Reading a nanobody interface on a virion structural protein

The surface this nanobody covers is a patch of short strands and their adjoining loops, mixing small side chains, exposed backbone, hydrophobic spots and a few charges. It belongs to our target, a virion structural protein from Salacisavirus pssm2. All structures and binding effects here are computed, not measured, and may be mistaken.

The target sequence: MQAVFTTNITIYTGTDFAQTFVLEDTQSNSVMNLNDYTGCAQLKRFESSTKTADFAISFASDRNTGRLSIEMLESVTSTLKPGKYFYDLLLNSPNGTTTRVVEGVALVKKSVTRL

The starting nanobody: QVQLVESGGGLVQAGGSLRLSCAASESIRRFYAMGWFRQAPGPEREFVATIWSILGDTYYRNSVKGRFTISRDNAKNTVYLQMNNMKPEDTAVYYCAALSSYSGEGEEYYDYWGQGTQVTVSS

Predicted structure:
Amino acid sequence: MQAVFTTNITIYTGTDFAQTFVLEDTQSNSVMNLNDYTGCAQLKRFESSTKTADFAISFASDRNTGRLSIEMLESVTSTLKPGKYFYDLLLNSPNGTTTRVVEGVALVKKSVTRL
Amino acid sequence: QVQLVESGGGLVQAGGSLRLSCAASESIRRFYAMGWFRQAPGPEREFVATIWSILGDTYYRNSVKGRFTISRDNAKNTVYLQMNNMKPEDTAVYYCAALSSYSGEGEEYYDYWGQGTQVTVSS
């Protein structure tokens, strides 16, 4: 699998964030088997190489569904300054191959409701 | 400085049920995941079940699927493990754990641990 899926996300400060992806094997057109995969996803500003925050990664309980989510707790999103960011998601296969599977723009917006 | 306190352990007959509780000293909504691990005499500590906060996803060790259920009560800052149809191989010290920062899946990524509660299933 070598496809990079480009998609944009929106993060509202002060809220929990989650975005689910369904990953497919580009050769077979079937969902990916994520057994024994690990991953890493990060958020960075456009003008900076400095990491702003990590996403947590949650894989679906049935790894045969190709489903995983990137997540960020309200306690972390509350620290973000509004603006345009970039993110990506890297996966590590059980045989040691690392691939970028998702990338895009993350637009961080201030929440209207205050908690 | 988060404290996790397990309760509900004890002695049960094979086929019986127990419910474990894990009370946190802070809001459990600050954690990405909370879960249960267990350690029997001899073998290394093993994963039992986890629940993730934002989407509510649950994960189970294969040998406990269908018998154990993890749940949480945010208002009480408590995570539960309902253990049904218990077997002698379920005998272990059960530990509650919480994941508060950048996540991996292994036990080495869990930041906070309870002191453990003994569960014994008579054979």

Numbering runs sequentially along each chain, without an antibody scheme. In the nanobody's CDR1, Tyr32 lies against target Ala56, Glu71, Met72 and Leu73. In CDR2, Trp52 covers target Ile57 and Ser58, Ile54 meets target Asp16, Glu71 and Leu73, Leu55 rests on target Ala18, and Tyr59 follows target Ser58 to Ser61. CDR3 contributes Tyr102, Ser103 and Glu105, which pairs with target Arg63.

Each round makes replacements in the binder and compares the result with the reference, the best design so far.

1. Asp111Gln is predicted to be helpful, and becomes the reference. This removes a negative charge from CDR3, but neither side chain keeps steady contact with the target. Binder Tyr102 even loses its hydrogen bond to the backbone of target Gly39, so the contacts do not explain the gain.

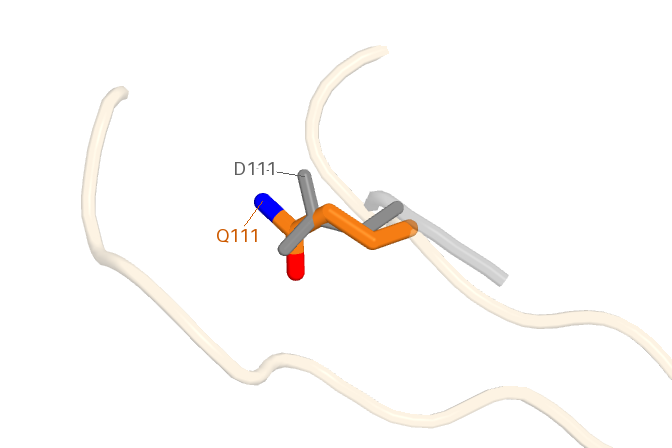
Asp111Gln, with the old side chain gray and the new one orange; target residues, blue in these close-ups, are too distant to appear here. Each close-up shows one of several predicted models, with close polar atoms joined by dashes; the text follows the consensus of the predictions, so the two can differ.

2. With Trp52Asn + Ile54Asn, predicted affinity decreases sharply. The tryptophan covers target Ile57, Ser58 and Glu71, and the isoleucine lies against target Asp16, Glu71 and Leu73. With small polar amides in both places, the binder finds no dependable placement. Lost packing is a plausible cause, though we cannot divide the blame.

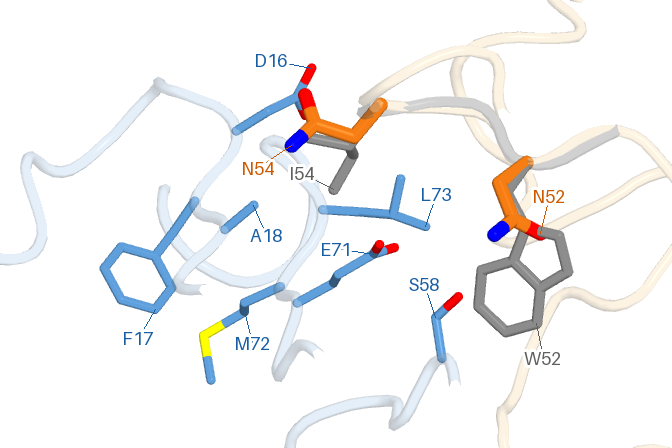
Trp52Asn + Ile54Asn laid onto the earlier pose, near target Asp16, Ser58, Glu71 and Leu73.

3. Arg29Lys + Trp52Tyr + Leu55Ala is predicted to be very harmful. Binder Arg29 only grazes target Leu73, whereas the other replacements shrink the ring over target Ile57 and Ser58 and trim the side chain resting on target Ala18. Those seem likelier culprits, but the complex is too uncertain to show new contacts.

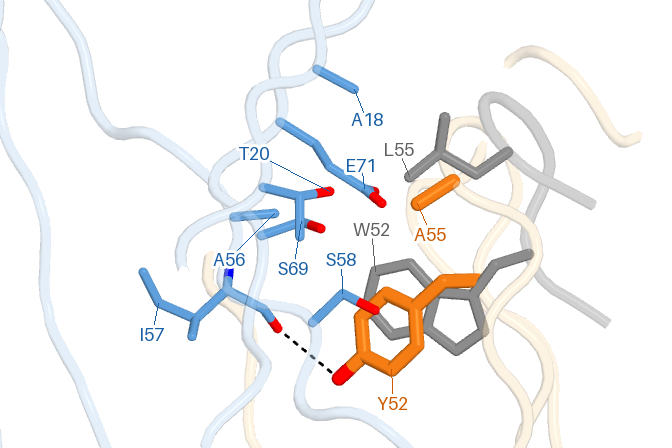
Trp52Tyr and Leu55Ala beside target Ala18, Ile57, Ser58 and Glu71.

4. Predicted affinity decreases for Phe31Val + Tyr59Phe + Tyr102Lys. Binder position 31 stays marginal. At binder position 59 the ring still packs, but the hydrogen bonds to target Ser58 and the target Phe59 backbone disappear. Lys102 hardly reaches target Ala56, where the tyrosine covers both Ala56 and Ile57. Either loss could matter.

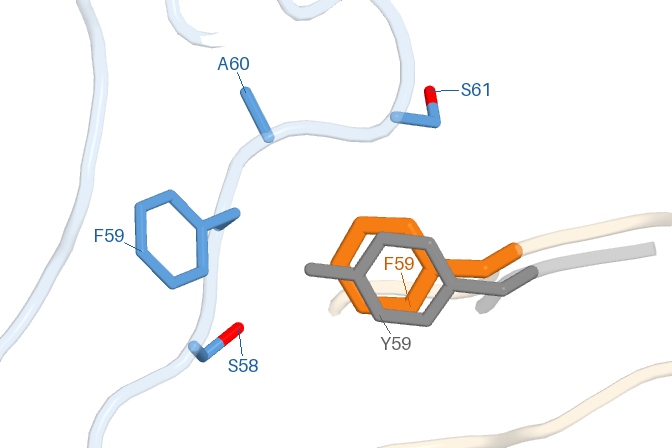
Tyr59Phe alongside target Ser58, Phe59, Ala60 and Ser61.

5. Ile54Phe alone brings a large decrease in predicted affinity. The isoleucine fits among target Asp16, Glu71 and Leu73, while the phenylalanine variant has no reliable bound arrangement. Both are hydrophobic, so we can infer that shape matters here, and that a broad, rigid ring fits poorly.

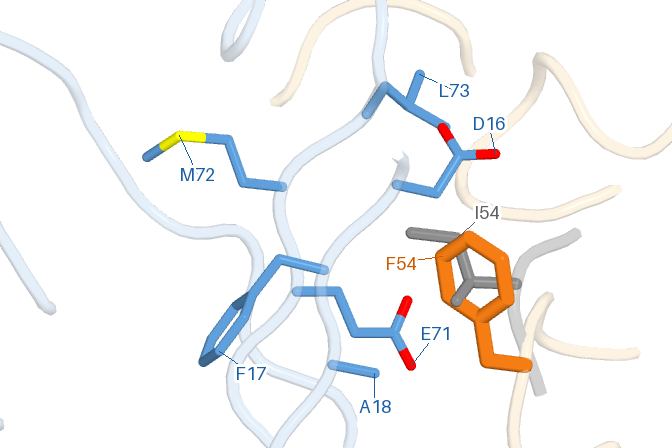
Ile54Phe near target Asp16, Phe17, Glu71 and Leu73.

6. Trp52Arg + Ser100Gly increases predicted affinity, and we carry both forward. Arg52 keeps the packing on target Ser58, gives up that on Ile57, and forms a salt bridge with Glu71, an acid the tryptophan merely lies against. Binder position 100 only brushes target Leu73 before and after, and binder Tyr59 loses touch with target Ala60. The charge pair is an attractive explanation, although the glycine may contribute.

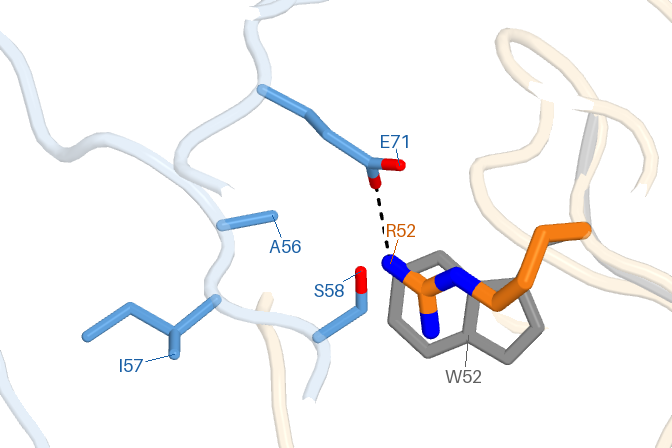
Trp52Arg among target Ala56, Ile57, Ser58 and Glu71.

7. Arg30Ser + Ser53Leu + Glu105Asp is predicted to do considerable harm. Locally, little changes: binder position 30 remains peripheral, 53 makes no steady contact, and Asp105 still pairs with target Arg63. Elsewhere, binder Arg52 trades its salt bridge to target Glu71 for a hydrogen bond to Ser58, and binder Ile54 slips off target Phe17 and Glu71. Perhaps the bulkier leucine disturbs CDR2 between them.

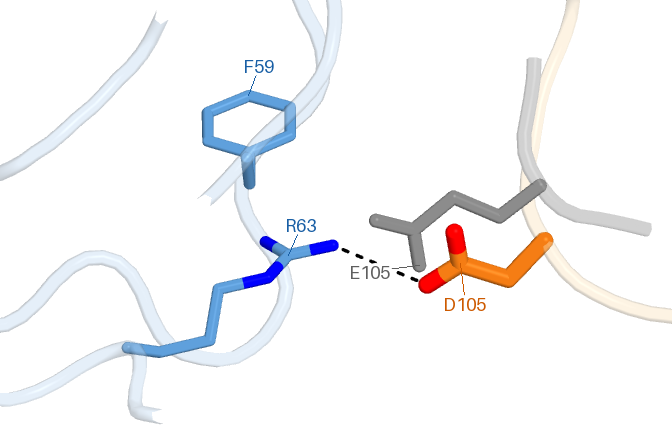
Glu105Asp near target Phe59 and Arg63.

8. Predicted affinity falls steeply with Arg52Asn + Tyr59Gln. Asn52 hydrogen-bonds to target Ser58, Gln59 to target Arg63 and the backbone of Phe59 and Ala60, and binder Thr58 to target Ser61. Binder Arg29 also pairs with target Asp16. However, the salt bridge to target Glu71 is gone, along with some packing by binder Tyr32, Ile54 and the former Tyr59. New polar contacts apparently do not compensate.

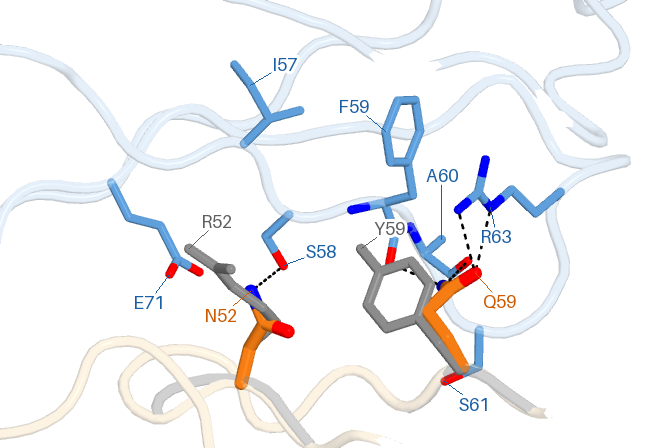
Arg52Asn + Tyr59Gln near target Ser58, Phe59, Arg63 and Glu71, with the old binder laid onto the new pose.

9. Ile54Met is predicted to be harmful. Methionine keeps the contacts with target Asp16, Glu71 and Leu73, and exchanges Phe17 for Met72. It is tolerated better than phenylalanine, but the compact, branched isoleucine probably fits more snugly and has less flexibility to lose on binding.

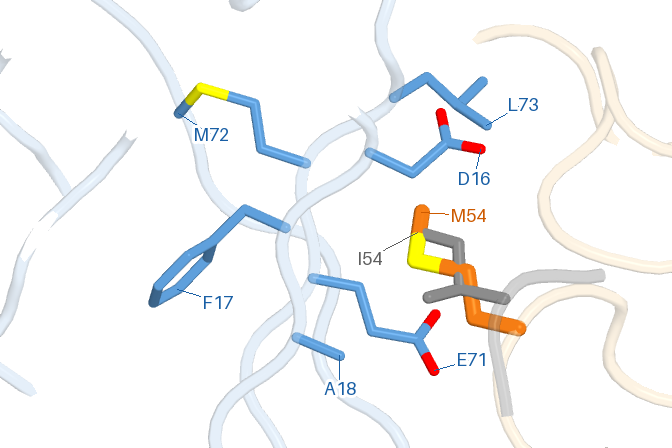
Ile54Met among target Asp16, Phe17, Glu71, Met72 and Leu73.

10. Arg30Ser + Ser103Gly is predicted to be harmless, with no clear gain, so the reference stays. Binder position 30 still skims target Leu73. Glycine gives up the serine's packing on target Ala56 and Ile57 and its hydrogen bond to the Ile57 backbone, while binder Arg29 gains a salt bridge to target Asp16. The serine's contacts look dispensable, or else are offset.

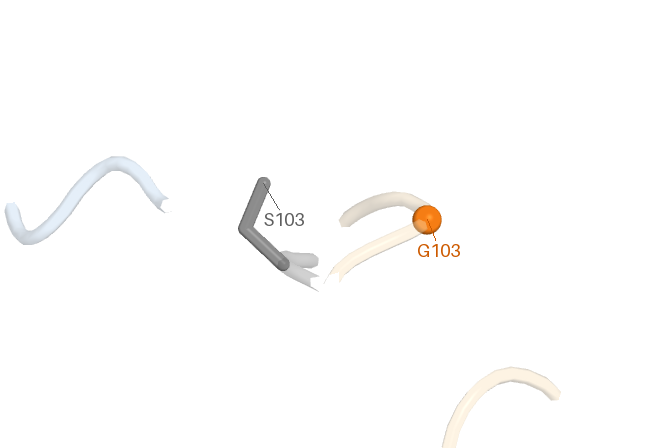
Ser103Gly, with the old binder laid onto the new pose and no target residue near enough to draw.

11. For Tyr32Ile + Ser103Phe + Gly104Phe, predicted affinity decreases greatly. We remove the tyrosine spanning target Ala56, Glu71, Met72 and Leu73, with its hydrogen bond to the Leu73 backbone, and put large rings in place of small CDR3 residues beside target Ile57. No trustworthy pose emerges. Lost packing and crowding are both possible.

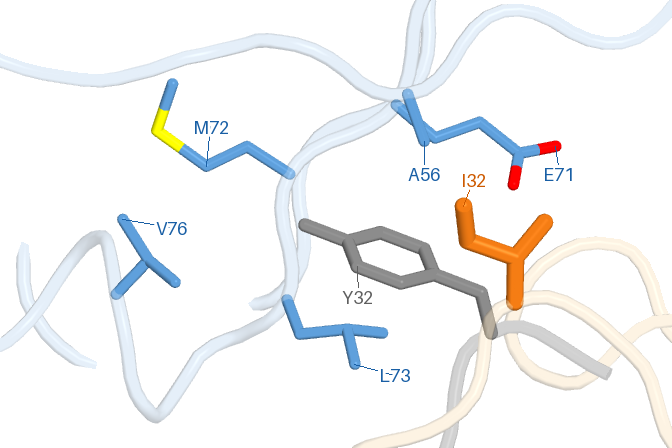
Tyr32Ile near target Ala56, Glu71, Met72 and Leu73.

12. Leu55Val + Thr58Pro is predicted to be strongly harmful. The shorter valine barely reaches target Ala18, and proline loses the threonine's light contact with target Ser61. Binder Ile54 also leaves target Phe17, and binder Tyr59 loses its hydrogen bond to the target Phe59 backbone. Proline restricts the main chain and may distort this stretch of CDR2.

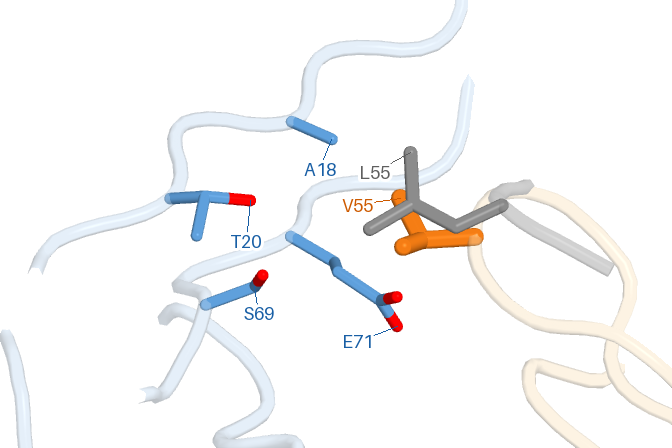
Leu55Val facing target Ala18, Thr20, Ser69 and Glu71.

13. Replacing two tyrosines, Tyr32Leu + Tyr59Val, sharply decreases predicted affinity. Leu32 keeps target Ala56 and Leu73 but misses Glu71 and Met72, and Val59 still touches target Ser61. The hydrogen bonds to the target backbone at Leu73 and Phe59 both vanish. Aliphatic side chains seem to do only part of a tyrosine's job here.

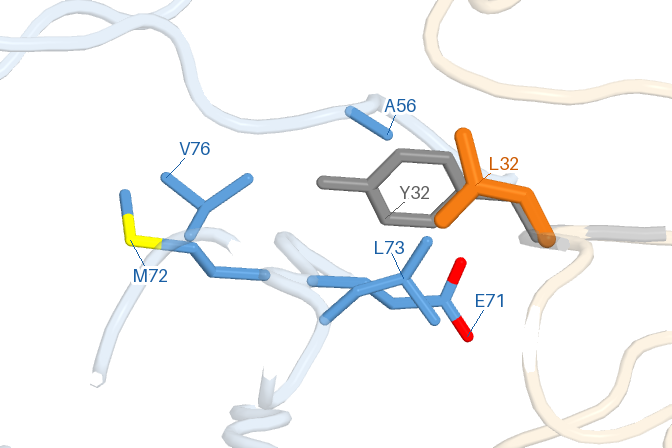
Tyr32Leu against target Ala56, Glu71, Met72 and Leu73.

14. Tyr59Phe + Ser103Ile is predicted to be very harmful. The new ring packs on target Ala60 and Ser61 without the hydrogen bond to the target Phe59 backbone, and Ile103 makes none of the serine's contacts. Binder Arg29 gains salt bridges to target Asp16 and Glu74, to no evident benefit. Since losing the serine is tolerated in round 10, suspicion falls on the missing tyrosine hydroxyl or on isoleucine's effect on the loop.

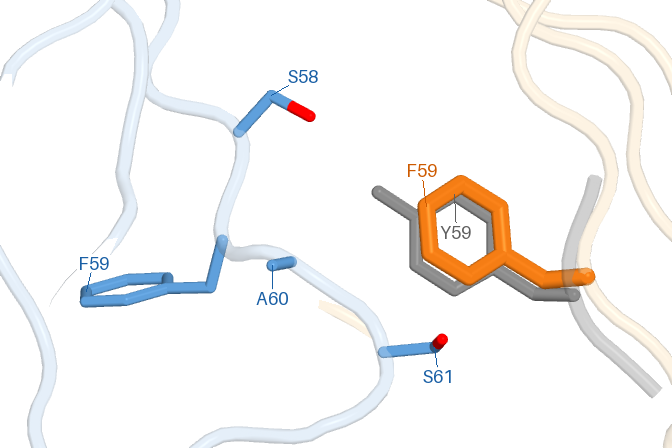
Tyr59Phe beside target Ser58, Phe59, Ala60 and Ser61.

15. A large decrease in predicted affinity follows Tyr32Trp + Leu55Ile. Tryptophan keeps much of the packing but loses target Glu71 and the hydrogen bond to the Leu73 backbone. Ile55 moves from target Ala18 to Glu71, bonding to it through the main chain, and binder Glu105 parts from target Arg63. Even these conservative replacements appear to upset the fit.

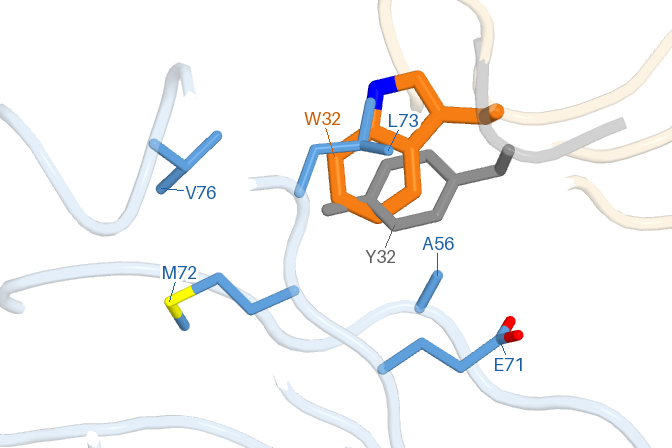
Tyr32Trp beside target Ala56, Glu71, Met72 and Leu73.

16. Arg30Ser + Ser103Arg + Glu107Pro is predicted to be helpful, and gives us a new reference. Ser30 remains marginal, and neither Arg103 nor Pro107 holds steady contact with the target. Binder Arg52 now hydrogen-bonds to the target Ile57 backbone, formerly the partner of Ser103. The gain comes despite binder Glu105 losing target Arg63 and binder Ile54 losing target Phe17. CDR3 may settle differently, but no single replacement can take the credit.

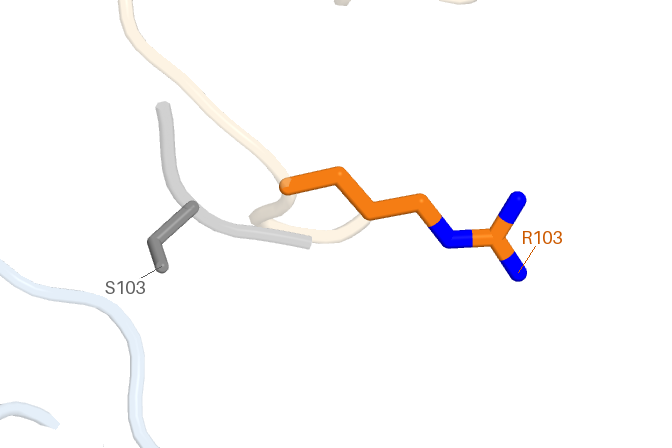
Ser103Arg, with the old binder laid onto the new pose and no target residue within drawing range.

17. Predicted affinity decreases with Arg29Asn + Tyr59Phe + Tyr102Trp. Binder position 29 stays peripheral, Trp102 extends its packing to target Phe55, and binder Glu105 regains target Arg63. But binder position 59 loses its hydrogen bonds to target Ser58 and Phe59, and binder Arg52 its bond to target Ile57. Every Tyr59Phe variant so far fares worse, which points to the hydroxyl without isolating it.

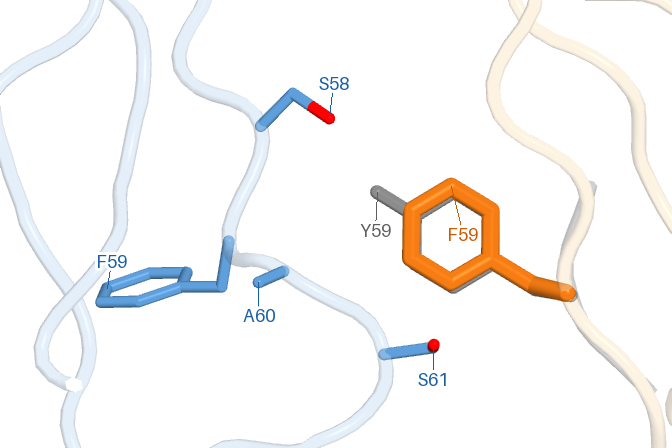
Tyr59Phe next to target Ser58, Phe59, Ala60 and Ser61.

18. Ile54Lys is predicted to be severely harmful. With target Asp16 and Glu71 close by, a positive charge might look suitable, yet the binder no longer settles into a credible pose. The isoleucine also packs on target Leu73, and the site seems to favor a compact hydrophobic shape over a long, charged one.

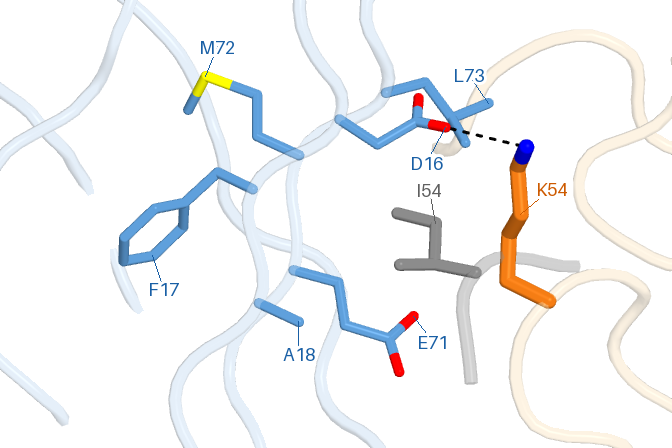
Ile54Lys near target Asp16, Glu71 and Leu73.

19. Arg52Phe + Tyr110Phe + Gln111Asp greatly decreases predicted affinity. Phe52 still packs on target Ser58 but can neither pair with Glu71 nor hydrogen-bond to the Ile57 backbone. Target Glu71 also loses binder Tyr32 and now has binder Asp57, a like charge, nearby. Binder positions 110 and 111 make no steady contact, though undoing the replacement from round 1 may add to the damage.

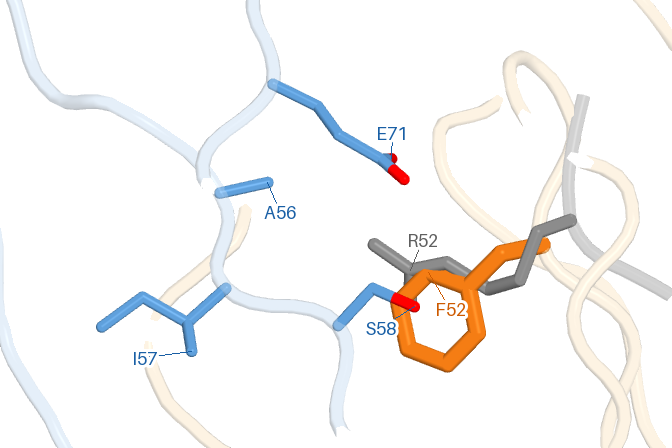
Arg52Phe among target Ala56, Ile57, Ser58 and Glu71.

The best design overall comes from round 16 and carries Arg30Ser + Trp52Arg + Ser100Gly + Ser103Arg + Glu107Pro + Asp111Gln. Its predicted affinity is far higher than that of the starting nanobody, and its interface is modelled with confidence.

Its sequence: QVQLVESGGGLVQAGGSLRLSCAASESIRSFYAMGWFRQAPGPEREFVATIRSILGDTYYRNSVKGRFTISRDNAKNTVYLQMNNMKPEDTAVYYCAALGSYRGEGPEYYQYWGQGTQVTVSS

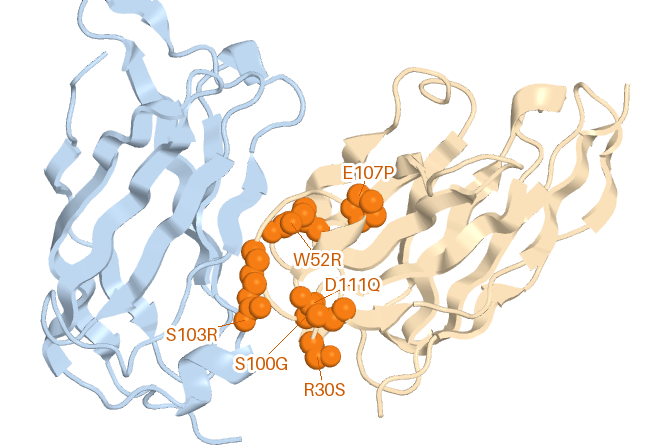
The whole final complex, with the target pale blue, the binder pale orange and side chains that differ from the start as orange spheres.

So what does this target want? The predictions favor an interface carried by binder positions 32, 52, 54, 55, 59 and 102. The clearest evidence is for isoleucine at 54, against target Asp16, Glu71 and Leu73, where aromatic, flexible and charged alternatives each fare worse on their own.

The other preferences rest on combined replacements. At binder position 52 the predictions favor arginine, which pairs with target Glu71 while reaching the Ile57 backbone. At 32 and 59 they favor tyrosines, which combine ring packing with hydrogen bonds to the target backbone at Leu73 and Phe59. They also favor leucine at 55 on target Ala18, and an aromatic side chain at 102, tyrosine in the best design, over target Ala56 and Ile57.

They argue against shortening binder Leu55, dropping the tyrosine hydroxyls, placing bulk or proline at binder positions 53 and 58 respectively, and leaving target Glu71 facing an acid without its arginine partner. Extra salt bridges to target Asp16 or Arg63 do not rescue a weakened core. The room for predicted improvement beyond position 52 appears to lie mainly in CDR3 positions with little direct contact, provided the central packing and hydrogen bonds survive.